Mutational refinement of a minibinder against a Bifidobacterium plasmid protein

The target was the plasmid replication, integration and excision activator from Bifidobacterium.

Target sequence: MEKQTLSFNRQQQPETLPLDPTRMKMIAFAVSPKYEFGGDGAERKQAVTKDGLPKWQIRAVLLPDDGGEGKVMTVNYVSADRPQASGRITFDSMRVRVWCMPERNSVGISIFGTGLRPLGSSQAADDDGAVEL

Starting minibinder sequence: MDELEKKIKKLIRMFQQLQNLLFVLVFVPIDKNDKKLTRKYRRIKRFVPRLMIRMEKLMREIEKIIKKEKK

A model of the two together, with the target as the first chain:
Amino acid sequence: MEKQTLSFNRQQQPETLPLDPTRMKMIAFAVSPKYEFGGDGAERKQAVTKDGLPKWQIRAVLLPDDGGEGKVMTVNYVSADRPQASGRITFDSMRVRVWCMPERNSVGISIFGTGLRPLGSSQAADDDGAVEL
Amino acid sequence: MDELEKKIKKLIRMFQQLQNLLFVLVFVPIDKNDKKLTRKYRRIKRFVPRLMIRMEKLMREIEKIIKKEKK
């Protein structure tokens, strides 16, 4: 295994970089719990932070400015309650972790968001009244 | 046939990795005054050509197998 110019070494600290959410057009379509990796031989449990806060995955389509094809992205999110993510959204802050698995010679990313906010005025709260989530 | 399929799947995974790296390079806000961020950005940018070279080598291996199987 060769050394890389990035901090992609095995077991080294993951690099995180800020992302600019104001440059992203994100349309959320699903929220699911993030499960612990031990689901094969054990009851599936929602992953929690060290402080006990539940972890979630928000799935969204990232739309290009030119009207081309959207791409699905997954944003990791931490909150006590299931986040209400439907339709146009943004985040106060976003970061990306670039990670490496040297044994598999692979590179991937994980996207994180904090401060989820809906964008665009929807009267879904007024029209739907009660939220059944 | 099994070897060819393995190599094609590996190439697809490398292409996905390239797309992920390019996403990062597009959406990381570069601030000239943030030298630490700029250094991290450049390290990722330098990794892209390394990945492309590895993909090109793998494509040539696949072409060799295809040529043999045409017999």

All structures and outcomes reported here were computed by a structure prediction model rather than measured, and real binding may differ.

The first round combined the binder mutations Q17E, F27L and F47R, and predicted binding was greatly reduced. On the binder's first helix, Q17 had rested against target V107, while F27 had lain against target R23, M24 and L62 and shared a backbone hydrogen bond with target D20. On the second helix, F47 had covered target Q4, L6 and V107. The variant could not be placed reliably, perhaps because new charges faced largely nonpolar surfaces. The starting design remained the incumbent.

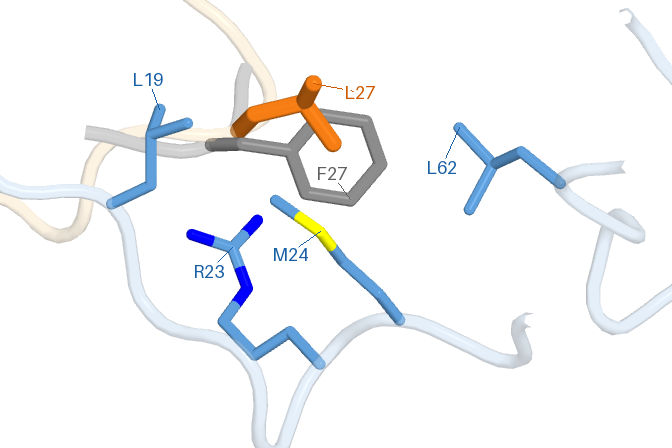
F27L overlaid on the earlier pose, with the old side chain in gray, the new one in orange, and target L19, R23, M24 and L62 in blue. Only one of the repeated predictions is pictured each time, with dashes for its possible hydrogen bonds; the text goes by what most predictions agree on, which may be fewer bonds.

Round two tested L37K alone, which was predicted to be strongly deleterious. This second-helix leucine had packed against target L17 and P18, and with lysine no dependable binding mode emerged. A charged side chain was probably a poor match for that small hydrophobic patch.

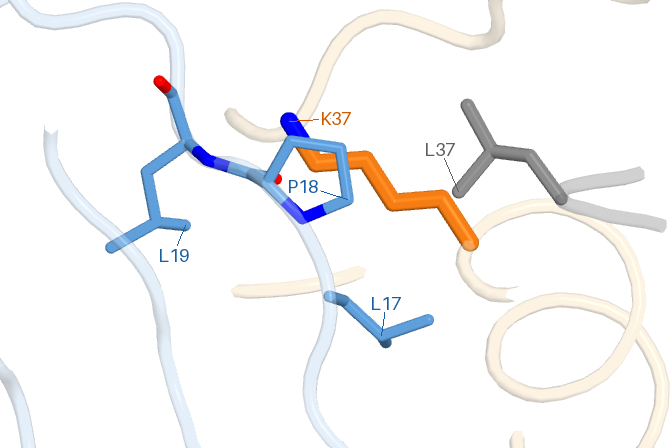
L37K overlaid on the earlier pose, beside target L17, P18 and L19.

With Q17M, F27M and R54Q in round three, predicted binding was essentially unchanged, and the incumbent stayed. Binder M17 still met target V107, binder M27 retained only target M24, and binder Q54, on the second helix, lacked the arginine's hydrogen bond to target N105. Backbone bonds to target D20 and R23 also disappeared. New contacts from binder K40 to the backbone of target T16, and from binder I44 to target L17, may have compensated.

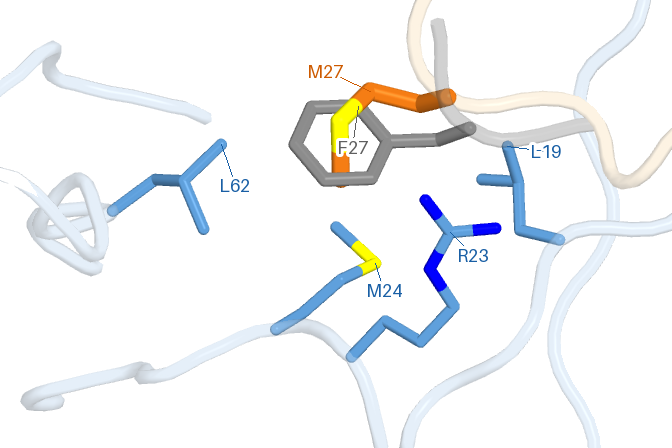
F27M with target L19, R23, M24 and L62.

Round four introduced K40S, which was predicted to be beneficial and was carried forward. The second-helix lysine had leaned on target L17, whereas serine formed a hydrogen bond with target E15. A short hydroxyl side chain plausibly engaged that carboxylate at little cost in flexibility.

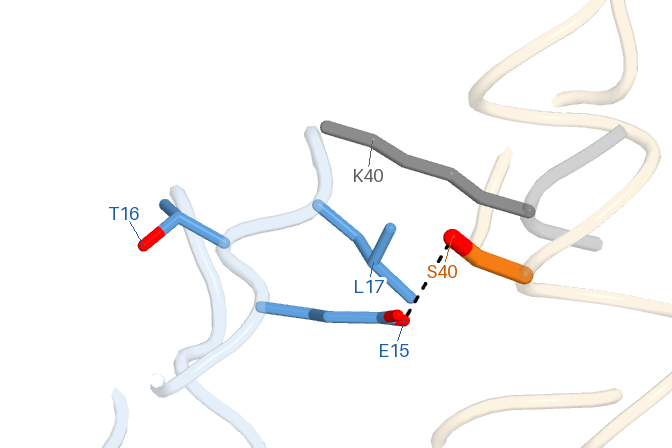
K40S with target E15, T16 and L17.

In round five, L21F and F27Y together underperformed the new incumbent in silico. Binder position 21, on the first helix, touched target V107 with either side chain. Binder Y27 kept target M24 and L62 but lost R23 and the backbone bond to D20, and packing on target P18 and V96 lapsed elsewhere. The added bulk may have disturbed the fit, although neither mutation was tested alone.

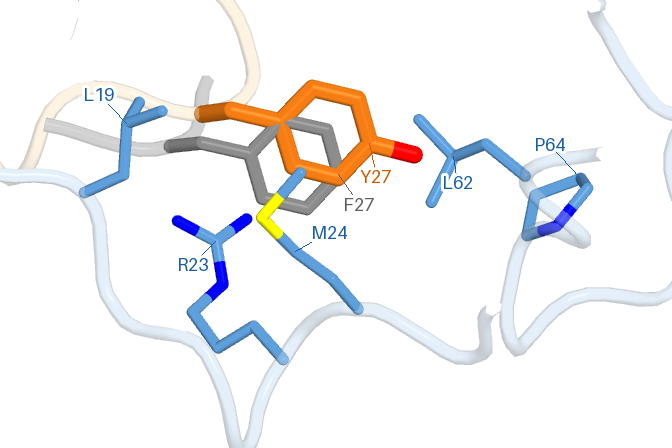
F27Y among target L19, R23, M24, L62 and P64.

Q17R, F23Y and R43Q, tried in round six, were predicted to destabilize the complex severely. Binder F23, on the first helix, had occupied a hydrophobic surface formed by target L19, M24, L62, M73, I109 and I111. Binder Q17 had touched target S106, and binder R43, on the second helix, had met target F8 and formed a salt bridge with target E15. No credible pose remained. Burying a hydroxyl and removing a charge pair were both possible causes.

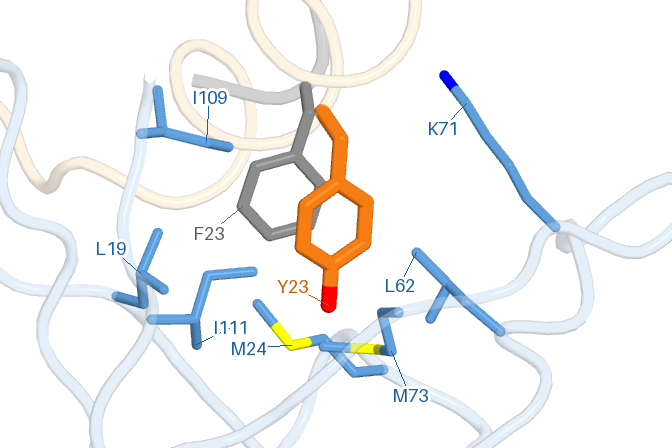
F23Y overlaid on the earlier pose, among target L19, M24, L62, K71, M73, I109 and I111.

Round seven paired D2T with Q19S; predicted binding improved, and both joined the incumbent. Binder position 2, in the N-terminal loop, made no persistent target contact before or after. On the first helix, a backbone hydrogen bond between binder Q19 and target K71 gave way to a hydrogen bond from S19. The same target lysine also gained a bond from binder N20 and packing from binder F23, suggesting that the smaller serine let it settle closer to the helix.

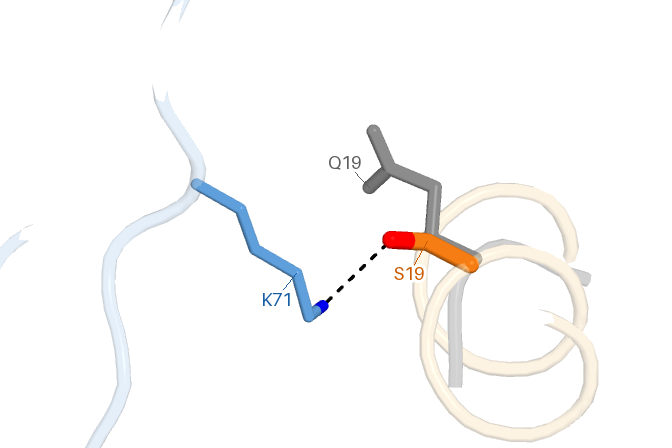
Q19S beside target K71.

Round eight brought L37T, R43Y and R54Q, a combination predicted to be deleterious. Binder T37 only grazed target L17, where leucine had covered both L17 and P18. Binder Y43 packed against target F8 and C100 but gave up the salt bridge to E15, and binder Q54 scarcely reached target N105. Since R54Q had appeared in a neutral variant, the losses at positions 37 and 43 seemed the likelier causes.

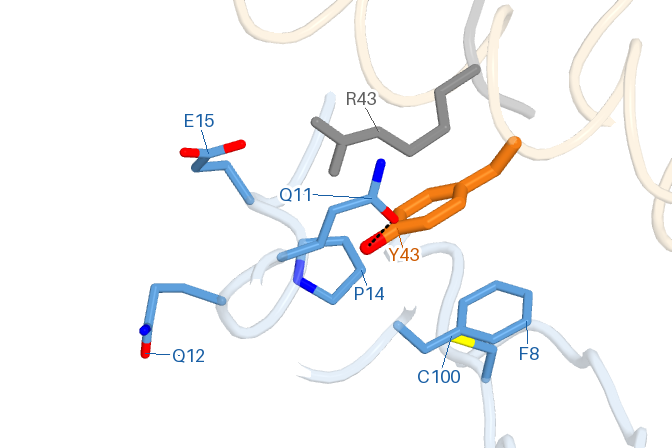
R43Y with target F8, Q11, Q12, P14, E15 and C100.

The single mutation V24I, in round nine, sharply reduced predicted binding. Valine on the first helix had contacted target V96 and V98; isoleucine contacted V96 and I109 instead, and binder F23 lost target M73. The extra carbon may have fitted poorly in this arrangement, but such modest contact changes did not explain the size of the effect.

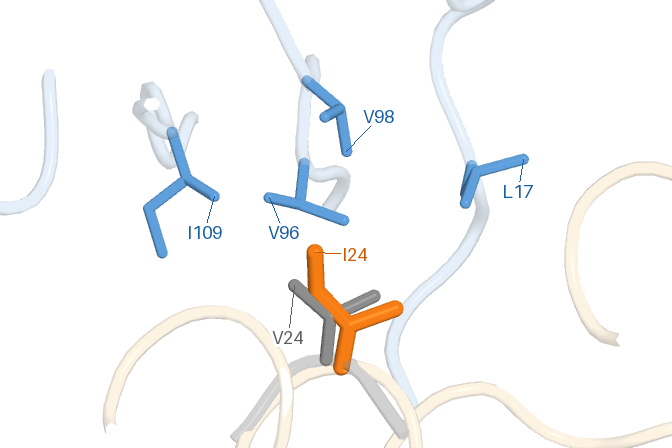
V24I with target L17, V96, V98 and I109.

Round ten combined V24I with L51H, and the variant underperformed in silico. Binder I24 met target V98 and I109 rather than V96 and V98, while binder F23 lost target I109, as though the two side chains competed for it. On the second helix, binder H51 brushed target N105, where leucine had made no lasting contact.

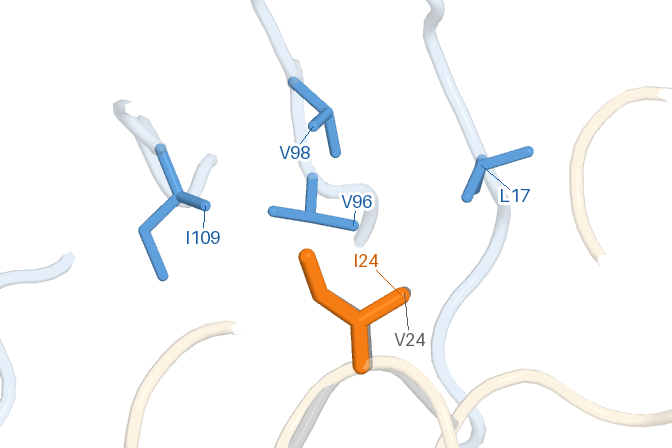
V24I in the variant carrying L51H, with target L17, V96, V98 and I109.

When V24I was paired with M52H in round eleven, predicted binding was reduced. Isoleucine again exchanged target V96 for I109 while keeping V98, and binder position 52, on the second helix, had no regular partner on the target with either residue. The contacts offered little further explanation, and the incumbent kept its valine.

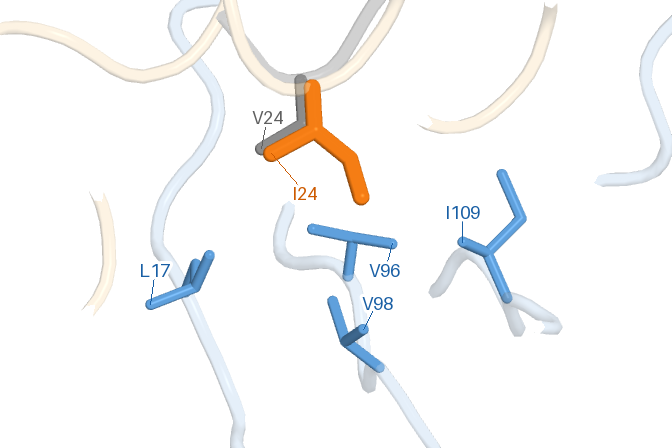
V24I in the variant carrying M52H, with target L17, V96, V98 and I109.

Round twelve tested Q17F and P29L, which were predicted to be highly deleterious. Binder Q17 had packed against target S106 and V107 and hydrogen-bonded to the V107 backbone, a bond that a phenylalanine side chain cannot make. Binder P29, in the loop between the helices, had lain along target P18, L19 and D20, and its rigid ring may have shaped that loop. Either loss could have accounted for the absence of a well-defined complex.

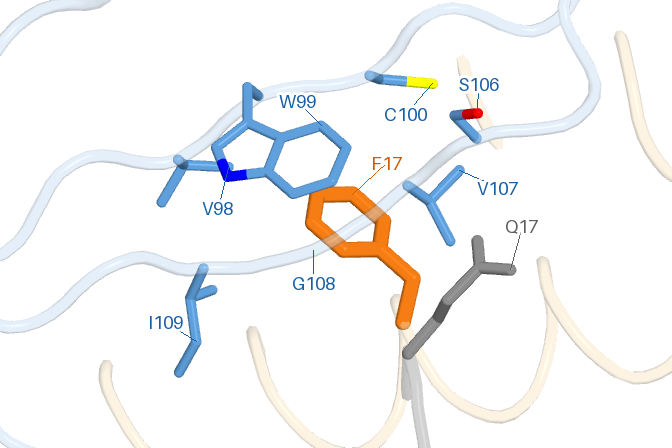
Q17F near target V98, C100, S106, V107 and I109.

In round thirteen, L37Q and R43Q were predicted to destabilize the complex. Binder Q37 no longer held target L17 or P18, and binder Q43 traded the salt bridge with target E15 for a glancing contact with C100. Binder F23, F27 and P29 also shed contacts. As in round eight, the result suggested that neutral polar residues could not replace this pairing of a hydrophobic side chain and a positive charge.

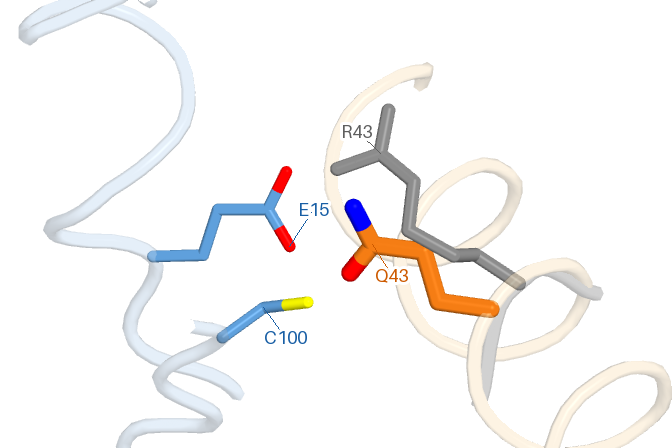
R43Q with target E15 and C100, the old binder overlaid on the new pose.

The F47M and M59K variant of round fourteen outperformed the incumbent in silico and replaced it. Binder F47 had by then ceased to contact the target consistently, and the more flexible methionine lightly touched target C100 and V107. Binder position 59, further along the second helix, stayed out of the interface, where lysine might suit an exposed site. These small differences did not establish which mutation mattered.

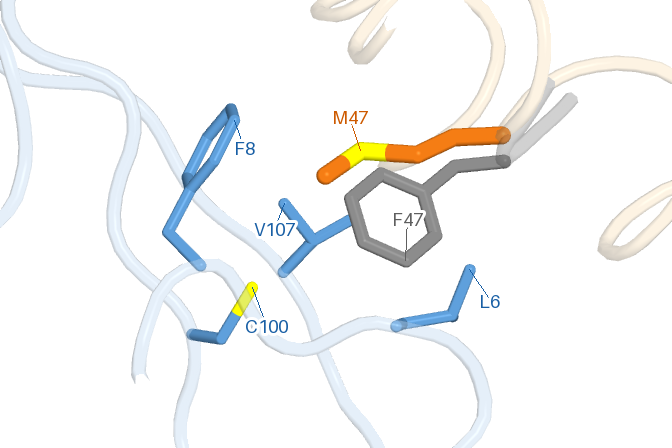
F47M with target L6, F8, C100 and V107.

Round fifteen introduced F27T, S40P and I44L, and predicted binding fell steeply. In the incumbent, binder F27 had covered target R23, M24 and L62, binder S40 had bonded to target E15, and binder I44 had touched target V98. The variant's position on the target was uncertain. Threonine offered much less nonpolar surface, and proline both removed a hydroxyl and probably distorted the second helix.

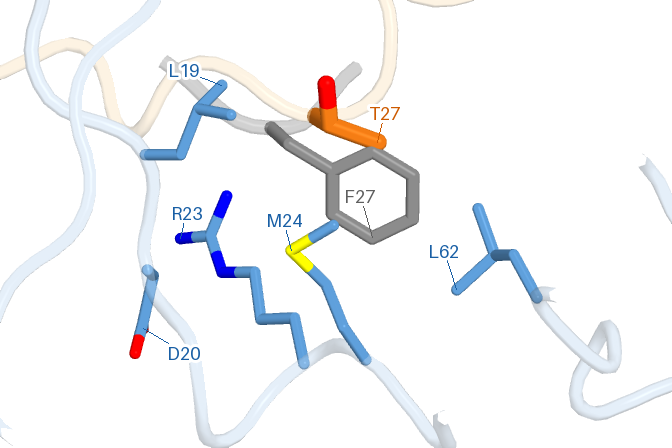
F27T with target L19, D20, R23, M24 and L62.

In round sixteen, K10E, V24I and V26K, all on the first helix, were predicted to stabilize the complex and were retained. Binder E10 packed against and hydrogen-bonded to target N105, whereas lysine had made no stable contact. The pose shifted, bringing binder R13 and M14 onto the same asparagine, and binder Q17 regained its bond to the target V107 backbone. Binder I24 now reached target L19, V96, I109 and I111, while binder F23 left target L19, M24 and I109. Binder K26 preserved the backbone bond to target R23. The shift may have made room for an isoleucine disfavored in earlier variants, but no single mutation could be credited.

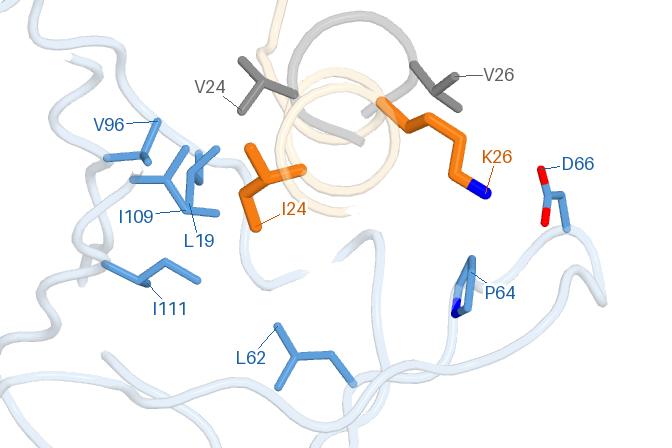
V24I and V26K with target L19, L62, P64, D66, V96, I109 and I111, the old binder overlaid on the new pose.

This variant was the best overall and far outperformed the starting design in silico. It carried D2T, K10E, Q19S, V24I, V26K, K40S, F47M and M59K, and its interface was predicted with confidence.

Final minibinder sequence: MTELEKKIKELIRMFQQLSNLLFILKFVPIDKNDKKLTRSYRRIKRMVPRLMIRMEKLKREIEKIIKKEKK

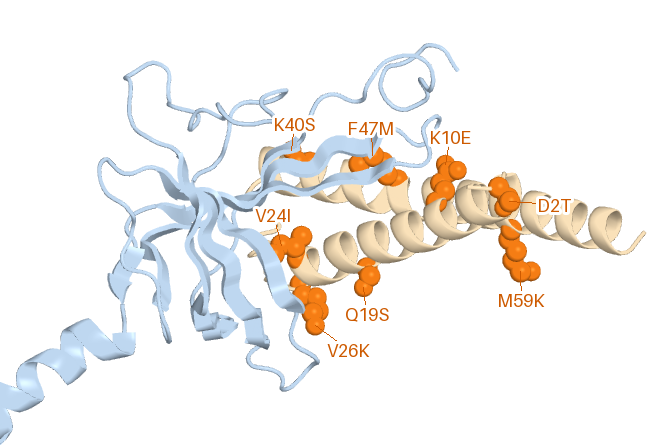
The final complex, with the target in pale blue, the binder in pale orange, and side chains that differ from the start as orange spheres.

Taken together, the predictions favored a hydrophobic center on the binder's first helix and the following loop. Binder L21 and I24 covered the target strands bearing V96, V98, I109 and I111; binder F23 and F27 covered the surface around target M24, L62, P64 and M73; and binder P29, supported by L37 on the second helix, enclosed target P18. Position 24 called for a branched aliphatic residue matched to the pose, with valine preferred except alongside E10 and K26.

Around that center, the predictions favored polar side chains with specific partners: binder S40 and R43 for target E15, binder S19 and N20 for target K71, binder Q17 for the target V107 backbone, and binder E10 and R13 for target N105. Methionines at binder positions 17 and 27 were tolerated together with the loss of R54. The clearest changes to avoid, because they were tested alone, were lysine at binder position 37 and isoleucine at 24 without accompanying mutations. On the weaker evidence of combined mutations, the predictions also disfavored other polar residues at 37, charged or aromatic residues at 17, tyrosine at 23 or 27, leucine or threonine at 27, removal of P29 or R43, and proline within the second helix.